The target was the ArnR1-like winged helix-turn-helix domain-containing protein from a Deltaproteobacteria bacterium.

Target sequence: MGTDIHAARRGLLKFIAKQGGSIPMRELHTHSLVFYQAGHQAFSQIMEGLVADALVAFDEGVFLLTDKGRAALDREEGEER

Starting binder sequence: DFDGDVTDEDILKAVRAYRREPGIKLSEVIDLFRKHLGDDPKKRKRFRKALRKAEKRASKKDLKIVKKLIKAFQ

This is the structural model for those sequences.
């Protein structure tokens, strides 16, 4: 099974929320690898996209869920029902 | 989106990915699984069962890593 980039992107965003809205980059990379088989290149591309979309901020090696990112997760949860 | 149980296939995929990703330590993979399982003894028991299934299916290259995971979660 190949990596579903959209599933990985959504899963990584959701995981940051589960960690209280922040997570060190190294820990999120490990999560990406283990649960989505998204290694260095795929992980970097996904996270750059989330930052570019302002859903996540990056500060001194830590990814932070933004208010926009939280709102996007809450909206997606409602639509999945 | 991993709210469910980790299966033997999930473990084998993780082991193969870990083996090919330089710079990630096995201790970090173990810590991640520990966080995922939390304090739920039923989840931990099912994870140990999945590890034993993964051990039976593991390739020669992956078997040493799977055995280290089994030891970490005894």
């Amino acid at each position: 099974m190949g990596t579903d980039i959209h599933a990985a992107r959504r899963g990584l965003l959701k995981f940051i929320a589960k960690q209280g809205g922040s997570i060190p980059m190294r820990e999120l990379h490990t999560h990406s690898l283990v649960f989505y088989q998204a290694g260095h290149q795929a992980f970097s591309q996904i996270m750059e996209g989330l930052v570019a979309d302002a859903l996540v901020a990056f500060d001194e090696g830590v990814f932070l869920l933004t208010d926009k990112g939280r709102a996007a997760l809450d909206r997606e949860e409602g639509e999945e029902r | 989106d991993f709210d469910g149980d980790v299966t033997d296939e999930d473990i084998l995929k993780a082991v193969r990915a870990y083996r090919r990703e330089p710079g990630i330590k096995l201790s970090e993979v173990i810590d991640l699984f520990r966080k995922h399982l939390g304090d739920d003894p039923k989840k931990r028991k099912r994870f140990r069962k999945a590890l034993r299934k993964a051990e039976k299916r593991a390739s020669k290259k992956d078997l040493k890593i799977v055995k280290k995971l089994i030891k970490a979660f005894q």

Everything said here about structures and binding comes from computed predictions rather than measurements.

The first mutant, I24M, was predicted to be neutral. Ile24, in a binder loop, lay against His29, Thr30 and Leu33 of the target, and the more flexible methionine reached the same residues. Elsewhere, the binder's Glu21 gained contact with target Gly39, while its Asp1 lost a salt bridge to target Lys14 and its Phe33 lost contact with target Phe35. The starting design remained the baseline.

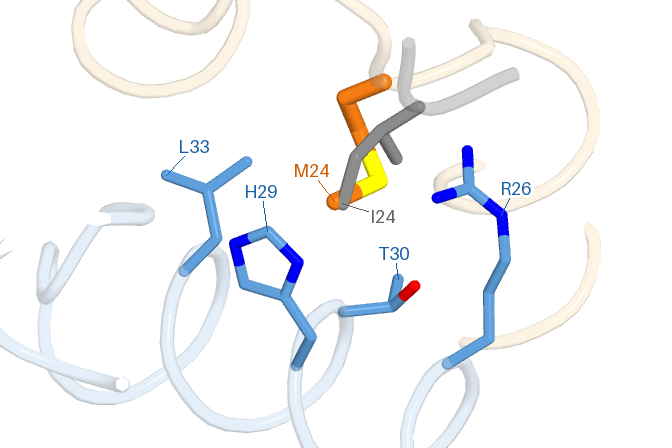
I24M is shown near target Arg26, His29, Thr30 and Leu33, with the old side chain in gray, the new one in orange and target residues in blue. Each close-up shows one of several predicted models, with close polar atoms joined by dashes; the text follows the consensus of the predictions, so the two can differ.

The E21L mutant came out far behind in the prediction and was dropped. Glu21, in the same loop, had rested against target Leu33 and made a hydrogen bond to the backbone of target His40. With leucine, the binder could not be placed reliably on the target. Leucine has no side-chain oxygen to accept a hydrogen bond, which suggested that this polar link helped to anchor the loop.

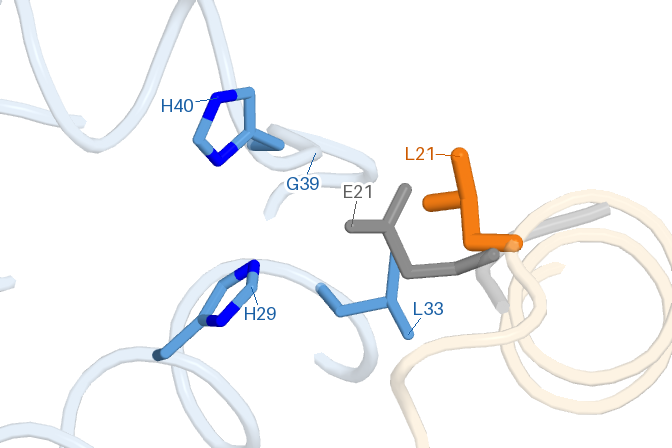
E21L, overlaid on the earlier design's pose, is shown with target His29, Leu33, Gly39 and His40.

E21M was predicted to weaken binding greatly and was discarded. Again, no dependable binding arrangement emerged. Methionine is unbranched and close to glutamate in length, so the likelier problem in both mutants was the missing carboxylate and its bond to the target's His40 backbone.

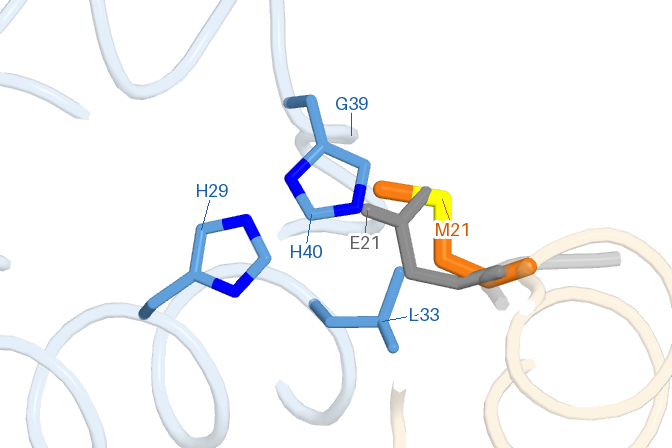
E21M is shown beside target His29, Leu33, Gly39 and His40.

The D1G mutant underperformed in silico and was set aside. At the binder's N-terminus, Asp1 had lain against target Lys14, paired with its charge and made a backbone hydrogen bond to target Tyr36. Glycine only grazed target Phe35 and Tyr36. The binder also lost the salt bridge from its Asp3 to target Lys18 and the contact of its Phe33 with target Phe35. Since I24M had shed the Lys14 salt bridge at no apparent cost, a general loosening of the terminus was the more plausible cause.

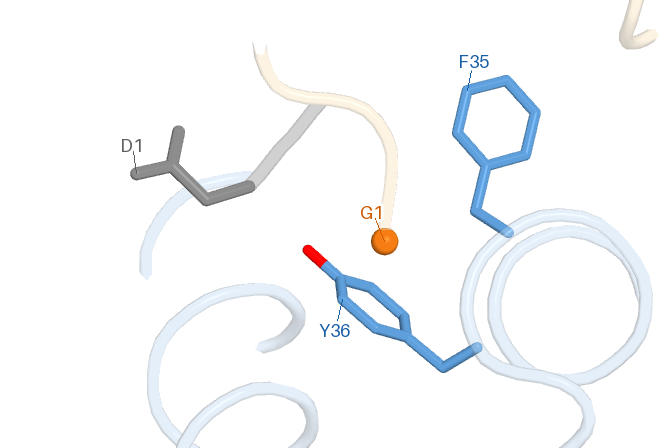
D1G is shown near target Phe35 and Tyr36, with the old binder overlaid on the new pose.

Y18V was predicted to be strongly deleterious and was not kept. Tyr18, in the binder's first helix, had only brushed target Leu33, yet the valine mutant had no trustworthy placement. So faint a contact did not explain the result. Valine is small and branches at its β-carbon, which suits helices poorly, so it may have disturbed the binder's own structure.

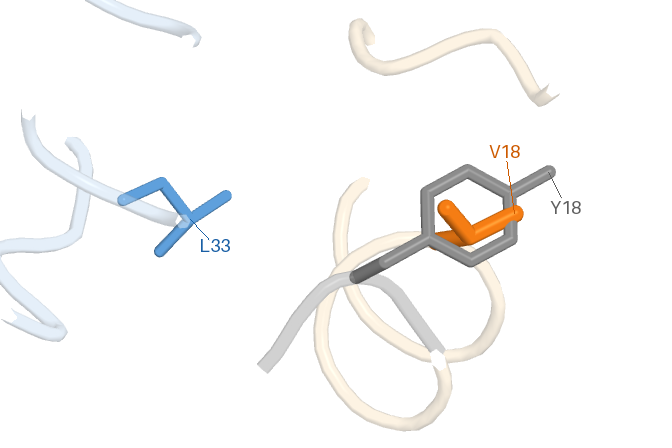
Y18V is shown next to target Leu33.

With I24L, the binder fell far behind in the prediction, and the baseline stood. Isoleucine had fitted against target His29, Thr30 and Leu33, whereas its isomer left the position of the binder uncertain. The two are similarly hydrophobic and methionine had been tolerated, so leucine's particular branching may have fitted badly. There were no reliable new contacts to confirm this.

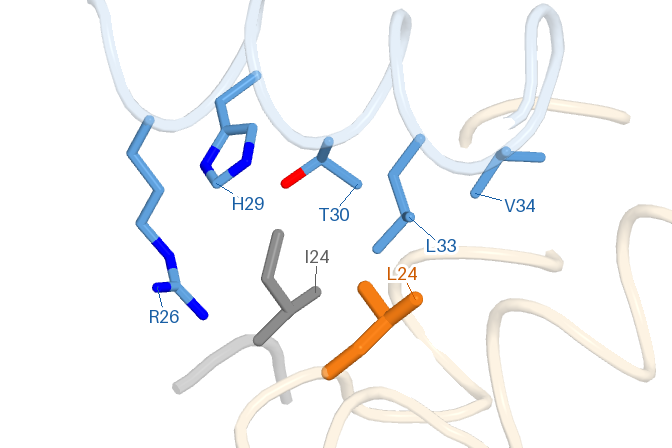
I24L is shown among target Arg26, His29, Thr30, Leu33 and Val34.

D10L was predicted to strengthen binding. Asp10, in the first helix, had made no lasting contact with the target, but leucine settled against target Phe35. The binder's Glu21 also gained contact with target Gly39 and His40, while its Phe33 lost contact with target Phe35. Replacing a charge with a hydrocarbon side chain beside an aromatic ring probably buried more nonpolar surface. This mutant became the baseline.

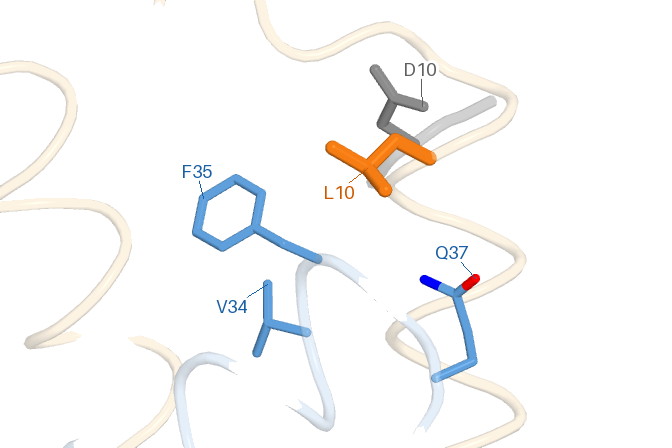
D10L is shown with target Val34, Phe35 and Gln37.

The A17L mutant underperformed by a wide margin in silico and was dropped. Ala17, further along the first helix, had nestled against target Leu33 and Gln37, and with leucine no credible arrangement of the complex was found. The helix probably approached the target so closely here that a methyl group fitted but a much larger side chain did not.

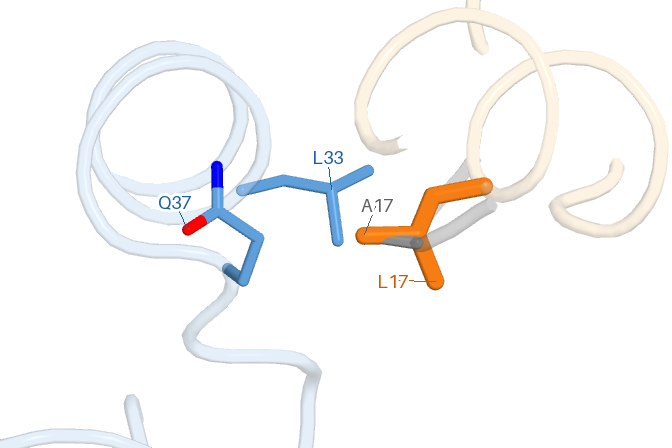
A17L is shown facing target Leu33 and Gln37.

G23F came out ahead in the prediction. In the baseline, Gly23 of the binder loop only skimmed target Arg26. Phenylalanine made a backbone hydrogen bond to that arginine and laid its side chain against target His40. The ring offered a surface that glycine lacked, and a less flexible backbone may also have steadied the loop. The edit was carried forward, making D10L/G23F the baseline.

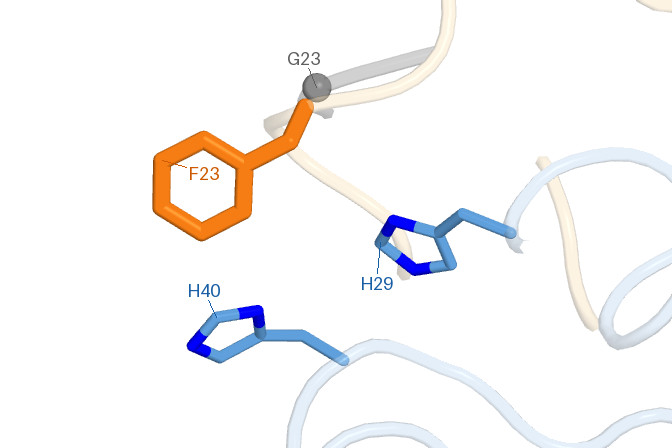
G23F is shown near target His29 and His40.

L10V was predicted to be deleterious, so leucine was retained. Valine still touched target Phe35, and the binder's Asp1 even gained a backbone hydrogen bond to target Tyr36. The contacts alone therefore did not account for the loss. The shorter valine may have covered the ring less fully or supported the first helix less well.

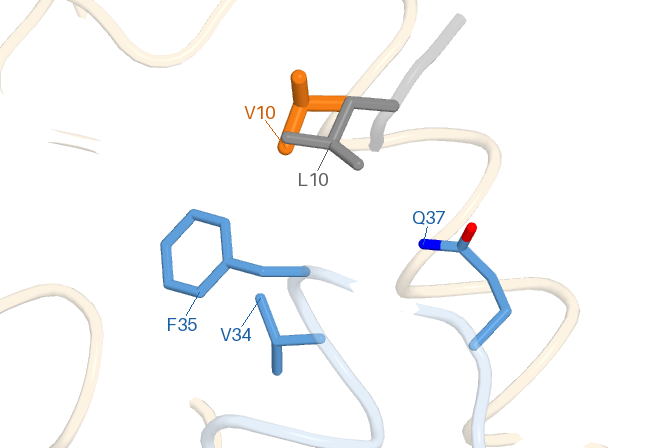
L10V is shown with target Val34, Phe35 and Gln37.

The I24E mutant came out level with the baseline in the prediction and was not adopted. Where isoleucine had made nonpolar contact with target His29, Thr30 and Leu33, glutamate formed hydrogen bonds to His29 and Thr30 while still leaning on Thr30 and Leu33. This partly polar patch apparently accepted either kind of interaction. That fitted the idea that shape, more than hydrophobicity, set leucine apart at this position.

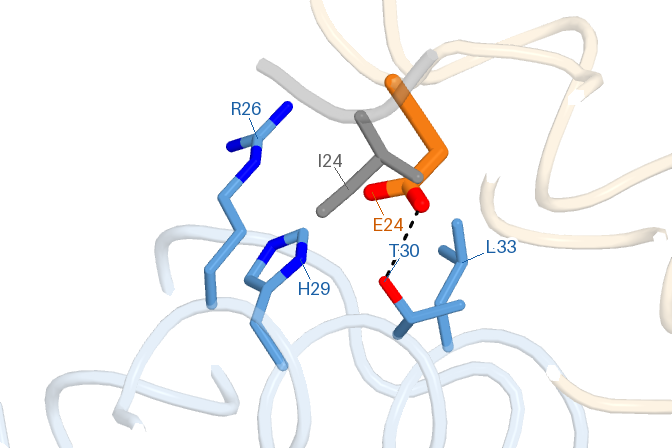
I24E is shown among target Arg26, His29, Thr30 and Leu33.

Y18L left predicted binding essentially unchanged, and tyrosine stayed. Leucine made fuller contact with target Leu33 than tyrosine had, but to no evident benefit. The position evidently did not require an aromatic ring, and the contrast with valine suggested that adequate size or compatibility with the helix mattered more.

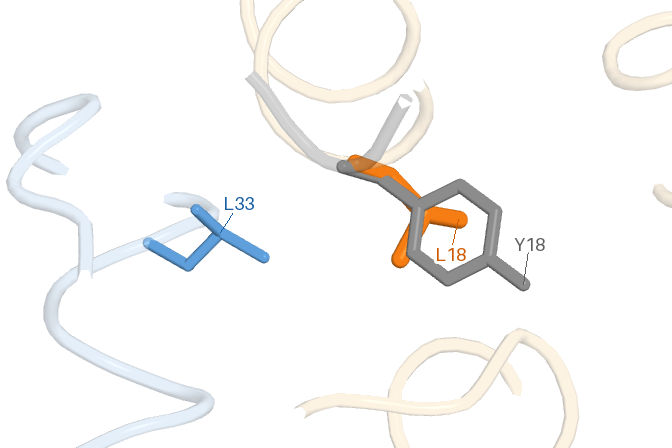
Y18L is shown next to target Leu33.

L32D was predicted to be neutral and was not carried forward. Leu32, in the binder's second helix, lay against target Thr30, His31, Val34 and Phe35. Aspartate kept these neighbors and added a hydrogen bond to His31. Elsewhere, binder Asp1 gained a salt bridge to target Lys18, binder Val6 reached target Phe35, and binder Glu21 exchanged contact with target Gly39 for His29. These gains may have offset the cost of placing a charge beside nonpolar residues.

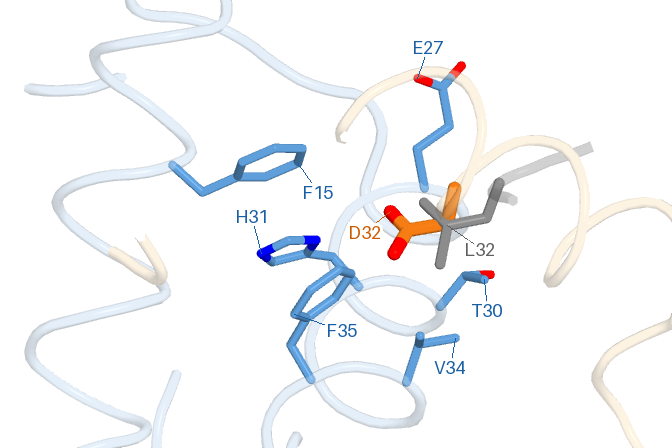
L32D is shown with target Phe15, Glu27, Thr30, His31, Val34 and Phe35.

The L32T mutant outperformed the baseline in silico. Threonine kept leucine's contacts with target Val34 and Phe35 but gave up those with Thr30 and His31. Hydrogen bonds appeared from the backbone of binder Asp1 to target Tyr36 and from binder Lys35 to target Gln19. A compact, uncharged side chain may have let the second helix sit more comfortably while still meeting the nonpolar patch. D10L/G23F/L32T became the baseline.

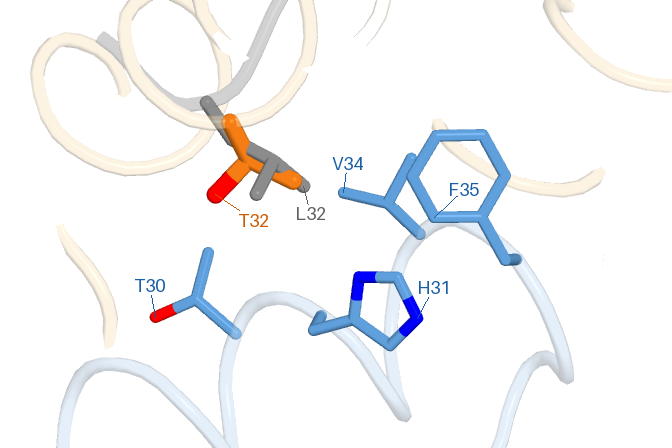
L32T is shown facing target Thr30, His31, Val34 and Phe35.

Y18F made no appreciable difference in the prediction and was not kept. Like tyrosine, phenylalanine only grazed target Leu33, so the hydroxyl group seemed dispensable. The hydrogen bond between binder Lys35 and target Gln19 disappeared without evident cost, which made it an unlikely sole explanation for the gain from L32T.

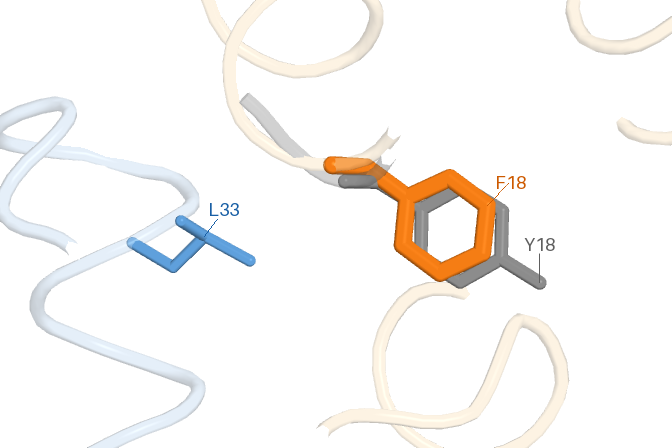
Y18F is shown next to target Leu33.

For E21D the predicted effect was neutral, and glutamate was retained. Aspartate preserved the contacts with target Leu33 and His40 and the hydrogen bond to the His40 backbone, and it added a hydrogen bond to target His29. Set beside the leucine and methionine mutants, this suggested that the carboxylate mattered more than the length of the chain carrying it.

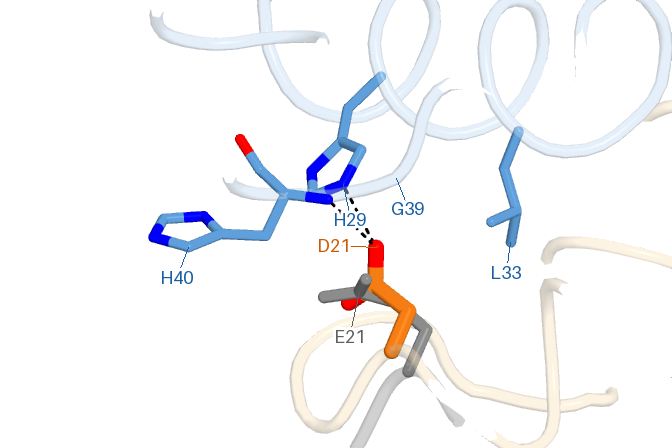
E21D is shown beside target His29, Leu33, Gly39 and His40.

The E28H mutant performed on a par with the baseline in silico and did not replace it. Glu28, in the second helix, had formed a salt bridge with target Arg26. Histidine instead made a hydrogen bond to the arginine and rested against both it and target Thr30, apparently compensating for the lost charge pair.

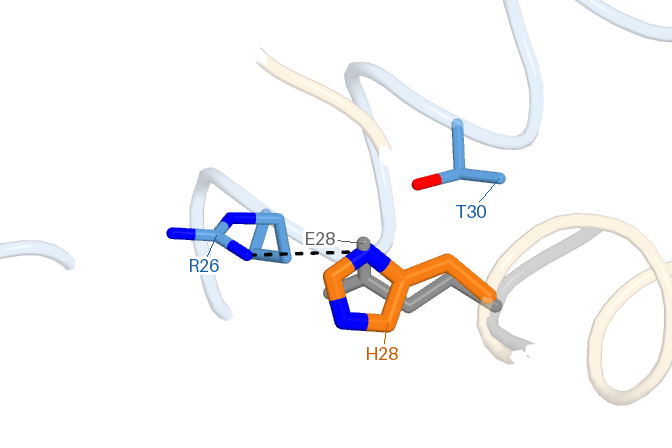
E28H is shown with target Arg26 and Thr30.

E28Q was predicted neither to strengthen nor to weaken binding, and the baseline was unchanged. Glutamine gave up the salt bridge but lay along target Arg26 and made a hydrogen bond to target Thr30. The backbone hydrogen bond from binder Phe23 to target Arg26 was also lost. As with histidine, a polar side chain seemed able to serve here without a negative charge.

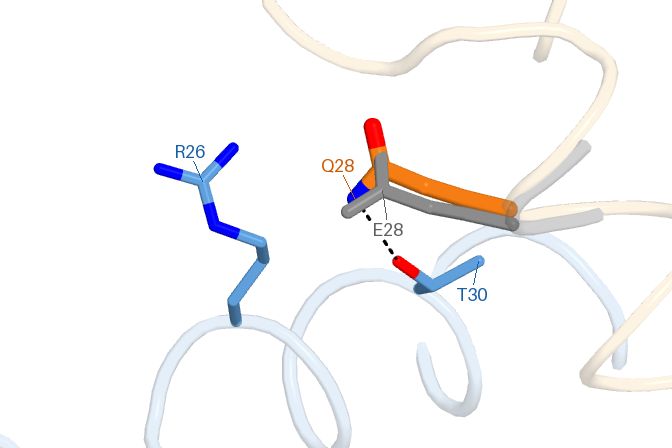
E28Q is shown with target Arg26 and Thr30.

The best design overall was D10L/G23F/L32T, which came out far ahead of the starting binder in the prediction and had a confidently modelled interface.

Final binder sequence: DFDGDVTDELILKAVRAYRREPFIKLSEVIDTFRKHLGDDPKKRKRFRKALRKAEKRASKKDLKIVKKLIKAFQ

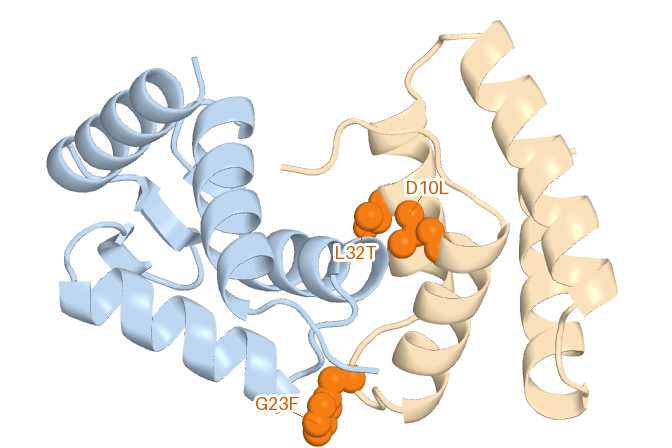
The whole final complex is shown with the target in pale blue, the binder in pale orange and the side chains that differ from the start as orange spheres.

The predictions favored a binder that covered the target's nonpolar stretch of Leu33, Val34 and Phe35. Binder Phe2, Leu10, Thr32 and His36 gathered around target Phe35, while binder Ala14, Val29, Thr32 and Phe33 met target Val34. Among the residues tried, leucine did best at position 10 and the compact, uncharged threonine at position 32. Position 17, against target Leu33 and Gln37, appeared to need a small side chain.

In the binder loop, the predictions favored a carboxylate at position 21 to bond with the target's His40 backbone. They also preferred phenylalanine to glycine at position 23, although its contact with target His40 did not persist in the final model. Asp1 was worth keeping beside target Lys14 and Tyr36. There was more latitude at position 24 (isoleucine, methionine or glutamate), position 18 (tyrosine, phenylalanine or leucine) and position 28 (glutamate, histidine or glutamine, facing target Arg26). The choices to avoid, according to the predictions, were glycine at position 1, valine at 10 or 18, bulk at 17, a hydrophobic residue at 21 and leucine at 24.